Client: The target is a putative pre-16S rRNA nuclease from Gammaproteobacteria.
Target sequence: MPDTPDPERTSGTLLGFDFGTRKIGVAVGQTLTGTATPLETLELVNHKPDWVRIEQLINEWQPQALVVGLPLDVDDSETDATQPALRFSRQLEGRFHLTVHLADERFTSFEARDRLGHRAKRLEDYDAVAAKLILETWFNER
Starting nanobody sequence: EVQLVESGGGVVQPGGSLRLSCVASRITRRILLMAWYRQTPGNQRDWLATIDSSGDADYADSVKGRFTVSRDNAKNTVYLQMNSLRPEDTALYYCRDNSGPYWGQGTLVTVSS
The structures are modelled and no measured affinities support any verdict here, so every statement about binding is a prediction.

Client: Counting sequentially along each chain, the first candidate carries three mutations: aspartate 56 to serine and aspartate 58 to glutamate in CDR2, and arginine 96 to lysine in CDR3. I'm tempted to drop it from the panel. Would that mean missing a better binder?

Consultant: No, drop it; binding is predicted to decline. In the parent sequence, Asp58 forms a salt bridge with the target's Arg90, which Asp56 only grazes. Arg96 lies against the target's Thr99 and hydrogen-bonds to His101 and to the backbone of Val100. The variant's pose is too uncertain to show what replaces these contacts. Charge is kept at 58 and 96, so side-chain length and shape may matter there, but the three mutations can't be separated. The parent sequence stays.

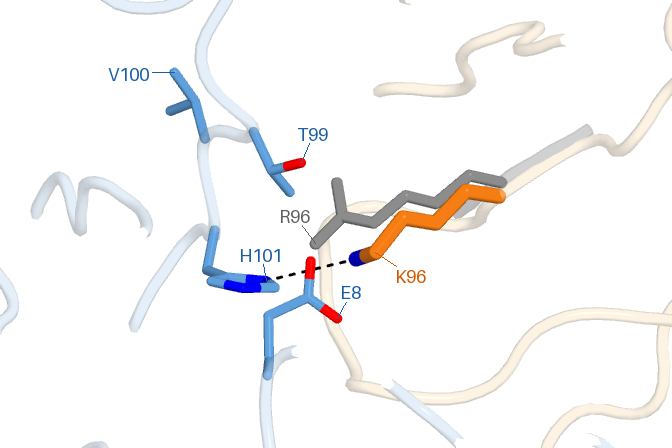
Arginine 96 to lysine, with the old side chain gray, the new one orange and the target's Glu8, Thr99, Val100 and His101 blue. Each close-up shows one of several predicted models, with close polar atoms joined by dashes; only those that persist from model to model count as bonds in the text.

Client: Next, aspartate 58 to tryptophan, alone in CDR2. Claim: this variant and the parent sequence bind the target about equally. True or false?

Consultant: False; the variant is predicted to bind worse. Asp58 pairs its negative charge with the target's Arg90 and also packs against it. Tryptophan is large and uncharged, so the likely cost is that salt bridge, although no reliable pose shows where the new ring goes. The parent sequence is unchanged.

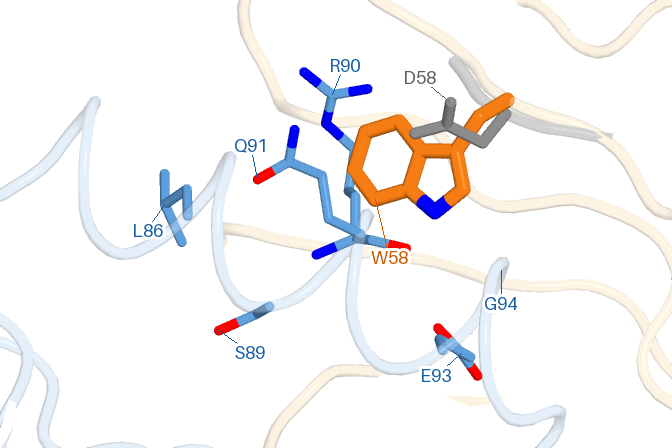
Aspartate 58 to tryptophan, laid onto the earlier design's pose, with the target's Leu86, Ser89, Arg90, Gln91, Glu93 and Gly94.

Client: Now leucine 33 to tyrosine, in CDR1. Summarise the binding consequence for the target.

Consultant: Reduced binding, according to the prediction. Leu33 packs against the target's Arg90 and Leu102. Tyrosine is bulkier and adds a polar hydroxyl, which may suit this greasy contact less well. The model can't place the variant confidently, so that remains an inference. Leucine stays.

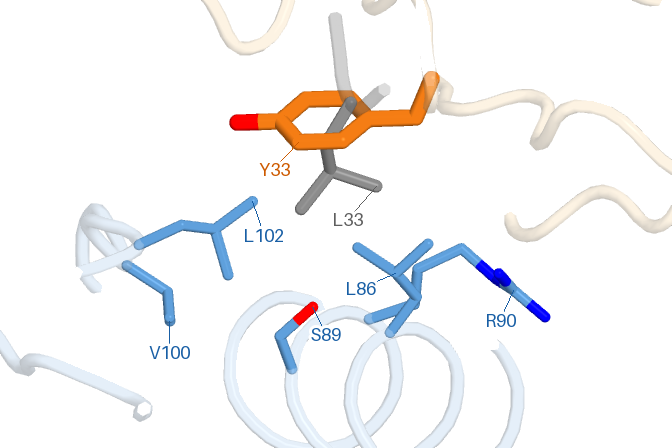
Leucine 33 to tyrosine, with the target's Leu86, Ser89, Arg90, Val100 and Leu102.

Client: Then asparagine 98 to glutamine, in CDR3. I'm tempted to drop this candidate. Would I lose a better binder?

Consultant: No, drop it; predicted binding declines. Asn98 hydrogen-bonds through its side chain to the backbone of the target's Val100, while its own backbone pairs with that of Leu102. Glutamine keeps the amide group but on a longer, more flexible chain, which may hold that arrangement less well. The variant's own contacts can't be read with confidence. Asparagine stays.

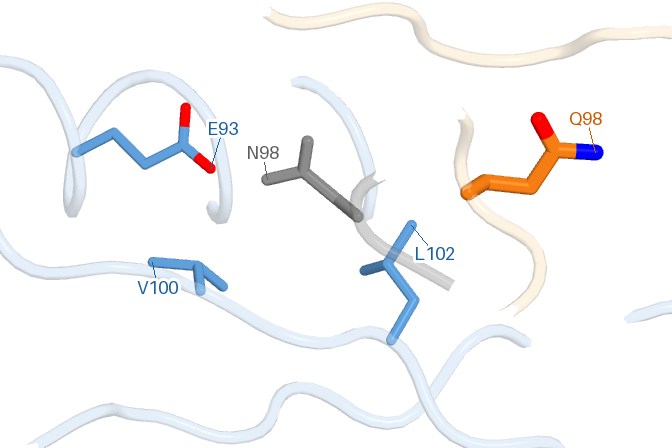
Asparagine 98 to glutamine, with the target's Glu93, Val100 and Leu102.

Client: The next candidate combines threonine 28 to serine in CDR1 with aspartate 52 to serine and alanine 57 to proline in CDR2. Claim: it binds about as well as the parent sequence. True or false?

Consultant: False; it is expected to bind worse. Asp52 forms a salt bridge with the target's Arg90 and packs on Arg90 and Leu86. Thr28 has no lasting contact with the target, and Ala57 only brushes Arg90. Losing the charge at 52 is a plausible cause, but the mutations came together and the pose is unclear. None is carried forward.

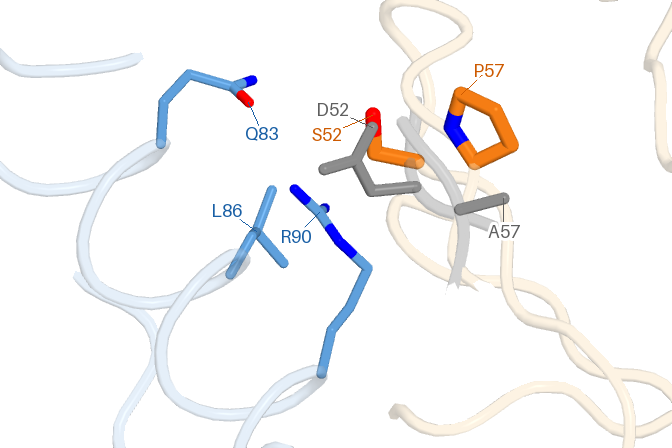
Aspartate 52 to serine and alanine 57 to proline, with the target's Gln83, Leu86 and Arg90.

Client: Back to position 98, with asparagine 98 to glutamate. Summarise the binding consequence.

Consultant: Reduced binding, again as a prediction. The parent's Asn98 is neutral and bonds to the target's Val100 backbone. Glutamate is longer and negatively charged, and either change could be unwelcome. With no dependable pose, the contacts don't say which. Asparagine remains.

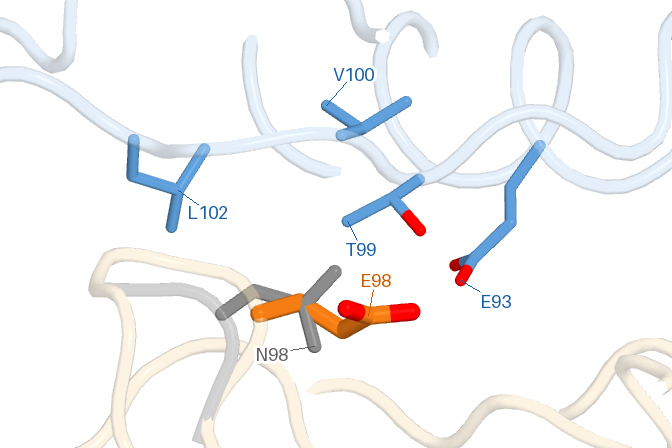
Asparagine 98 to glutamate, laid onto the earlier design's pose, with the target's Glu93, Thr99, Val100 and Leu102.

Client: And asparagine 98 to aspartate? I'm tempted to leave it out. Would that be a missed opportunity?

Consultant: No, leave it out; the variant is predicted to bind less well. Aspartate is nearly the same size as asparagine, so the added negative charge is the likelier problem beside Val100 and Leu102 of the target. Here too, the modelled pose is too uncertain to confirm it. The parent sequence keeps Asn98.

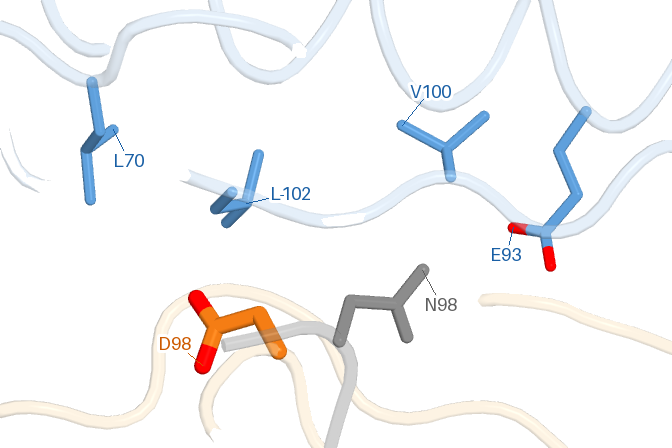
Asparagine 98 to aspartate, laid onto the earlier design's pose, with the target's Leu70, Glu93, Val100 and Leu102.

Client: One residue along in CDR3, serine 99 to arginine. Claim: the variant and the parent sequence bind about equally. True or false?

Consultant: False; the variant is predicted to bind far better. Ser99 makes only slight contact with the target's Leu102 and Trp138. Arg99 packs on Leu70 and Leu102 and forms salt bridges with Asp76 and Asp104. Its positive charge probably suits those two acids, despite lying close to the target's Arg106. Nearby, the backbone of the binder's Arg30 gains a hydrogen bond to Asp76. Arginine 99 joins the parent sequence.

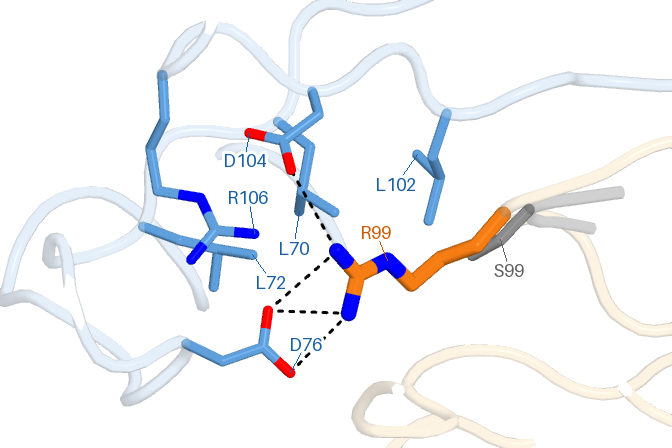
Serine 99 to arginine, with the target's Leu70, Leu72, Asp76, Leu102, Asp104 and Arg106.

Client: Now three together: arginine 30 to asparagine and leucine 32 to arginine in CDR1, and glycine 100 to aspartate in CDR3. Summarise the binding consequence.

Consultant: Reduced binding is predicted. Arg30 had packed on the target's Asp76 and Ser77 and hydrogen-bonded to Asp76; Asn30 hardly touches it. Arg32 gains salt bridges with Asp76 and Glu78 but gives up Leu32's packing on Leu70 and Leu72. Asp100, like Gly100, only skims His101. The new charge pairs may not repay the lost contacts, though no single mutation can be blamed. The parent sequence stays.

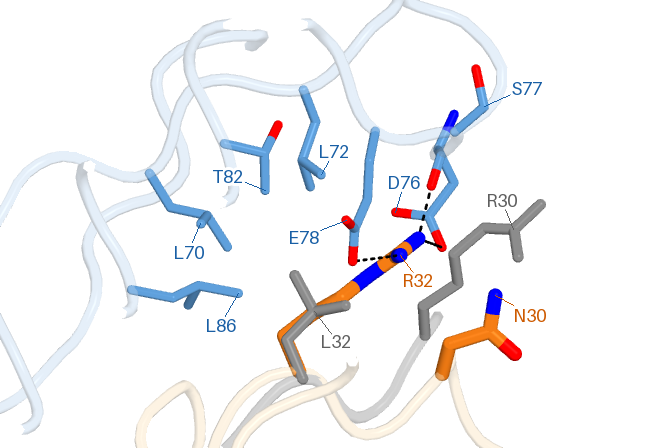
Leucine 32 to arginine and arginine 30 to asparagine, with the target's Leu70, Leu72, Asp76, Ser77, Glu78, Thr82 and Leu86.

Client: Leucine 32 to tyrosine, by itself. I'm tempted to drop it from the panel. Would that mean missing a better binder?

Consultant: No, it is predicted to bind about the same. Tyr32 keeps leucine's packing on the target's Leu70, Leu72, Glu78 and Leu86, and adds a hydrogen bond to the backbone of Asp76. Elsewhere, the binder's Ser53 loses its hydrogen bond to Gln83, which may offset the gain. The parent sequence keeps leucine for now.

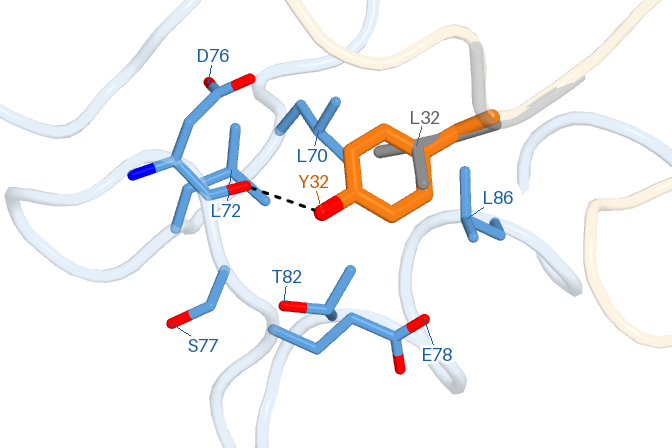
Leucine 32 to tyrosine, with the target's Leu70, Leu72, Asp76, Ser77, Glu78, Thr82 and Leu86.

Client: Next, leucine 32 to tyrosine again, joined by arginine 29 to lysine in CDR1 and proline 101 to aspartate in CDR3. Claim: this candidate only equals the parent sequence. True or false?

Consultant: False; it is predicted to bind better. Pro101 had no lasting contact, whereas Asp101 forms salt bridges with the target's Arg9 and Arg142 and packs on His101. Lys29 merely grazes Asp76 and Glu141. Tyr32 repeats the contacts it made alone, where it brought no clear change. That makes Asp101 the likeliest contributor, but it was never tested alone. All three mutations enter the parent sequence.

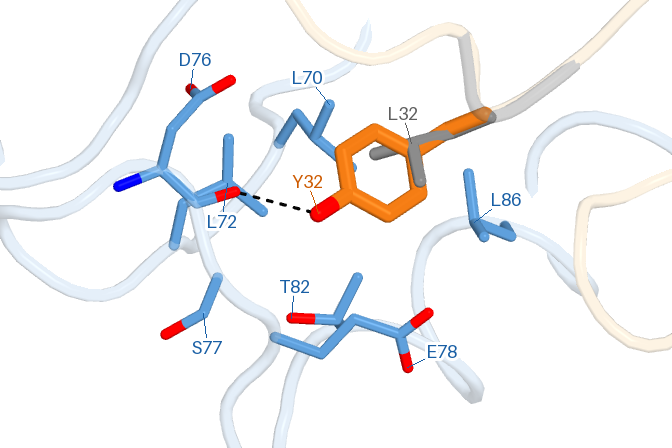
Leucine 32 to tyrosine in the triple mutant, with the target's Leu70, Leu72, Asp76, Ser77, Glu78, Thr82 and Leu86.

Client: Lysine 29 to histidine, in CDR1. Summarise the binding consequence.

Consultant: Reduced binding, by prediction. His29 still grazes the target's Asp76 but no longer reaches Glu141. The binder's Arg99 also loses its packing on Leu70, while Asp101 gains a hydrogen bond to the target's His101. Histidine's weaker positive charge may suit these acids less, but such thin contacts don't fully explain the result. Lysine stays.

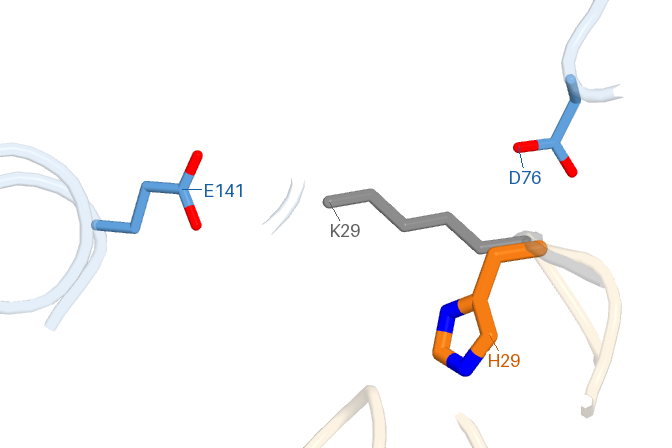
Lysine 29 to histidine, with the target's Asp76 and Glu141.

Client: Position 98 once more, now asparagine 98 to histidine. I'm tempted to drop it. Would I miss a better binder?

Consultant: Yes, keep it; it is predicted to bind better. His98 gives up asparagine's hydrogen bond to the Val100 backbone but gains one to the target's Glu93. It also packs on Glu93, Val100 and Leu102, and the backbone pairing with Leu102 survives. The ring probably helps by offering both a polar group and a broader surface. Histidine 98 joins the parent sequence.

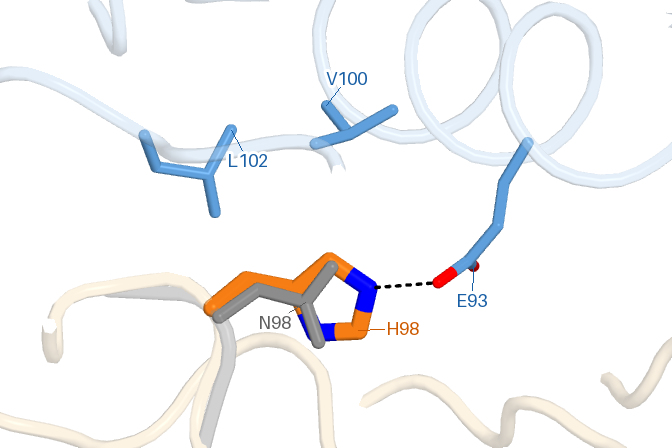
Asparagine 98 to histidine, with the target's Glu93, Val100 and Leu102.

Client: Arginine 30 to threonine, in CDR1. Claim: the variant and the parent sequence bind about equally. True or false?

Consultant: True, about equally, as far as the prediction goes. Arg30 packs on the target's Asp76 and Ser77, and its backbone hydrogen-bonds to Asp76. Thr30 loses the packing but keeps the backbone bond and adds another hydrogen bond to Asp76. These changes plausibly cancel out. The parent sequence keeps arginine.

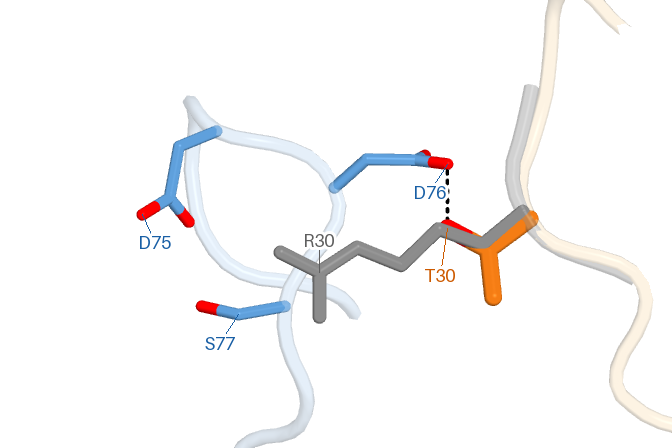
Arginine 30 to threonine, with the target's Asp75, Asp76 and Ser77.

Client: Aspartate 58 to glutamate, this time alone. Summarise the binding consequence.

Consultant: Reduced binding is predicted. Glu58 still packs on the target's Arg90 but no longer forms the salt bridge that Asp58 made. The charge is the same, so the longer side chain is the probable difficulty. The binder's Ser53 gains a hydrogen bond to Glu78, apparently without making up the loss. Aspartate stays.

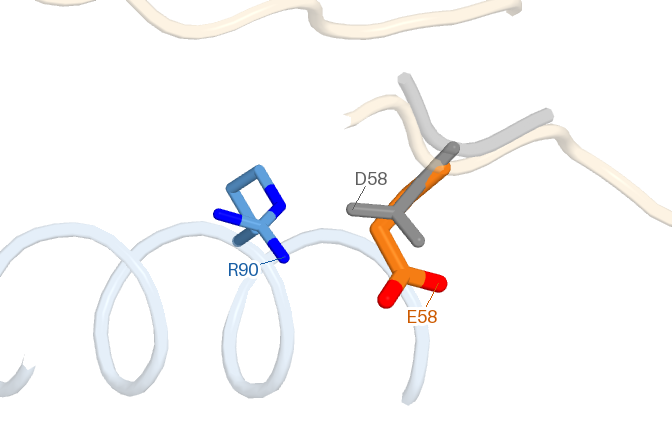
Aspartate 58 to glutamate, with the target's Arg90.

Client: Aspartate 52 to valine, also in CDR2. I'm tempted to drop this one. Would that cost me a better binder?

Consultant: No, drop it; predicted binding falls sharply. Asp52 holds a salt bridge with the target's Arg90, and valine has no charge with which to replace it. That loss is the likely reason, though the variant has no trustworthy pose. Aspartate 52 stays.

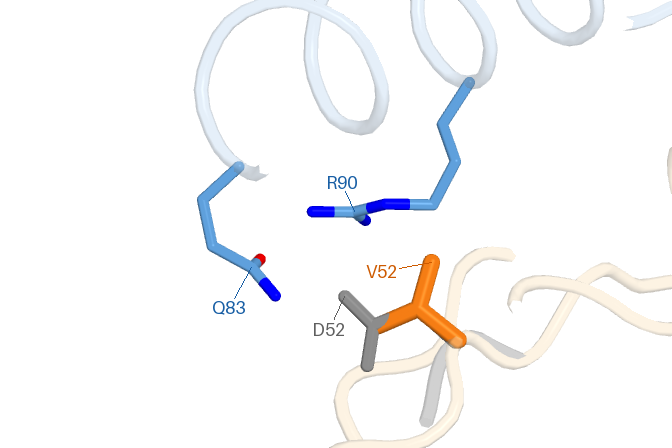
Aspartate 52 to valine, laid onto the earlier design's pose, with the target's Gln83 and Arg90.

Client: Which sequence is the overall best?

Consultant: The parent sequence with lysine 29, tyrosine 32, histidine 98, arginine 99 and aspartate 101, predicted to bind far better than the starting nanobody.
Final sequence: EVQLVESGGGVVQPGGSLRLSCVASRITKRIYLMAWYRQTPGNQRDWLATIDSSGDADYADSVKGRFTVSRDNAKNTVYLQMNSLRPEDTALYYCRDHRGDYWGQGTLVTVSS

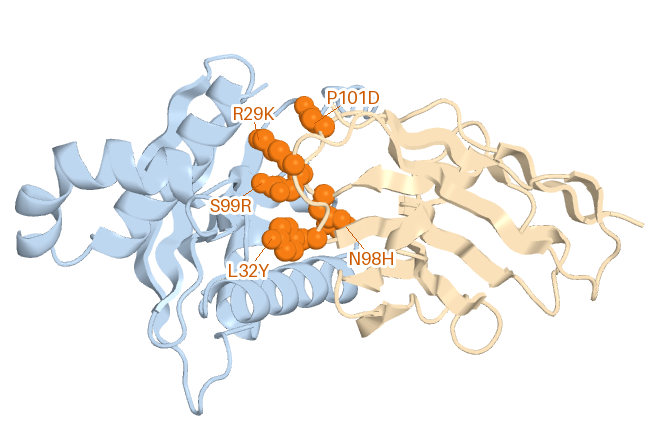
The whole final complex, with the target pale blue, the binder pale orange and the side chains that differ from the start shown as orange spheres.

Client: What does this target want from a binder?

Consultant: The predictions favor short acids at 52 and 58, facing the target's Arg90. Avoid glutamate or tryptophan at 58 and valine at 52; serine at 52 also appeared in a weaker combination.

At 99, they favor a long, positively charged arginine that reaches Asp76 and Asp104 while packing on Leu70 and Leu102. At 98, histidine is preferred, then asparagine; glutamine, glutamate and aspartate all fare worse. An acid there may sit poorly near Glu93.

Aspartate at 101 looks useful against Arg9 and Arg142, though its benefit was never isolated. Keep leucine at 33, where tyrosine does worse. Position 32 accepts leucine or tyrosine about equally; arginine appeared there only in a losing combination.

Position 30 tolerates arginine or threonine. At 29, lysine is favored over histidine, for reasons the contacts leave unclear. Arginine at 96 is worth keeping for its bonds to Val100 and His101, but lysine there was tested only alongside other mutations.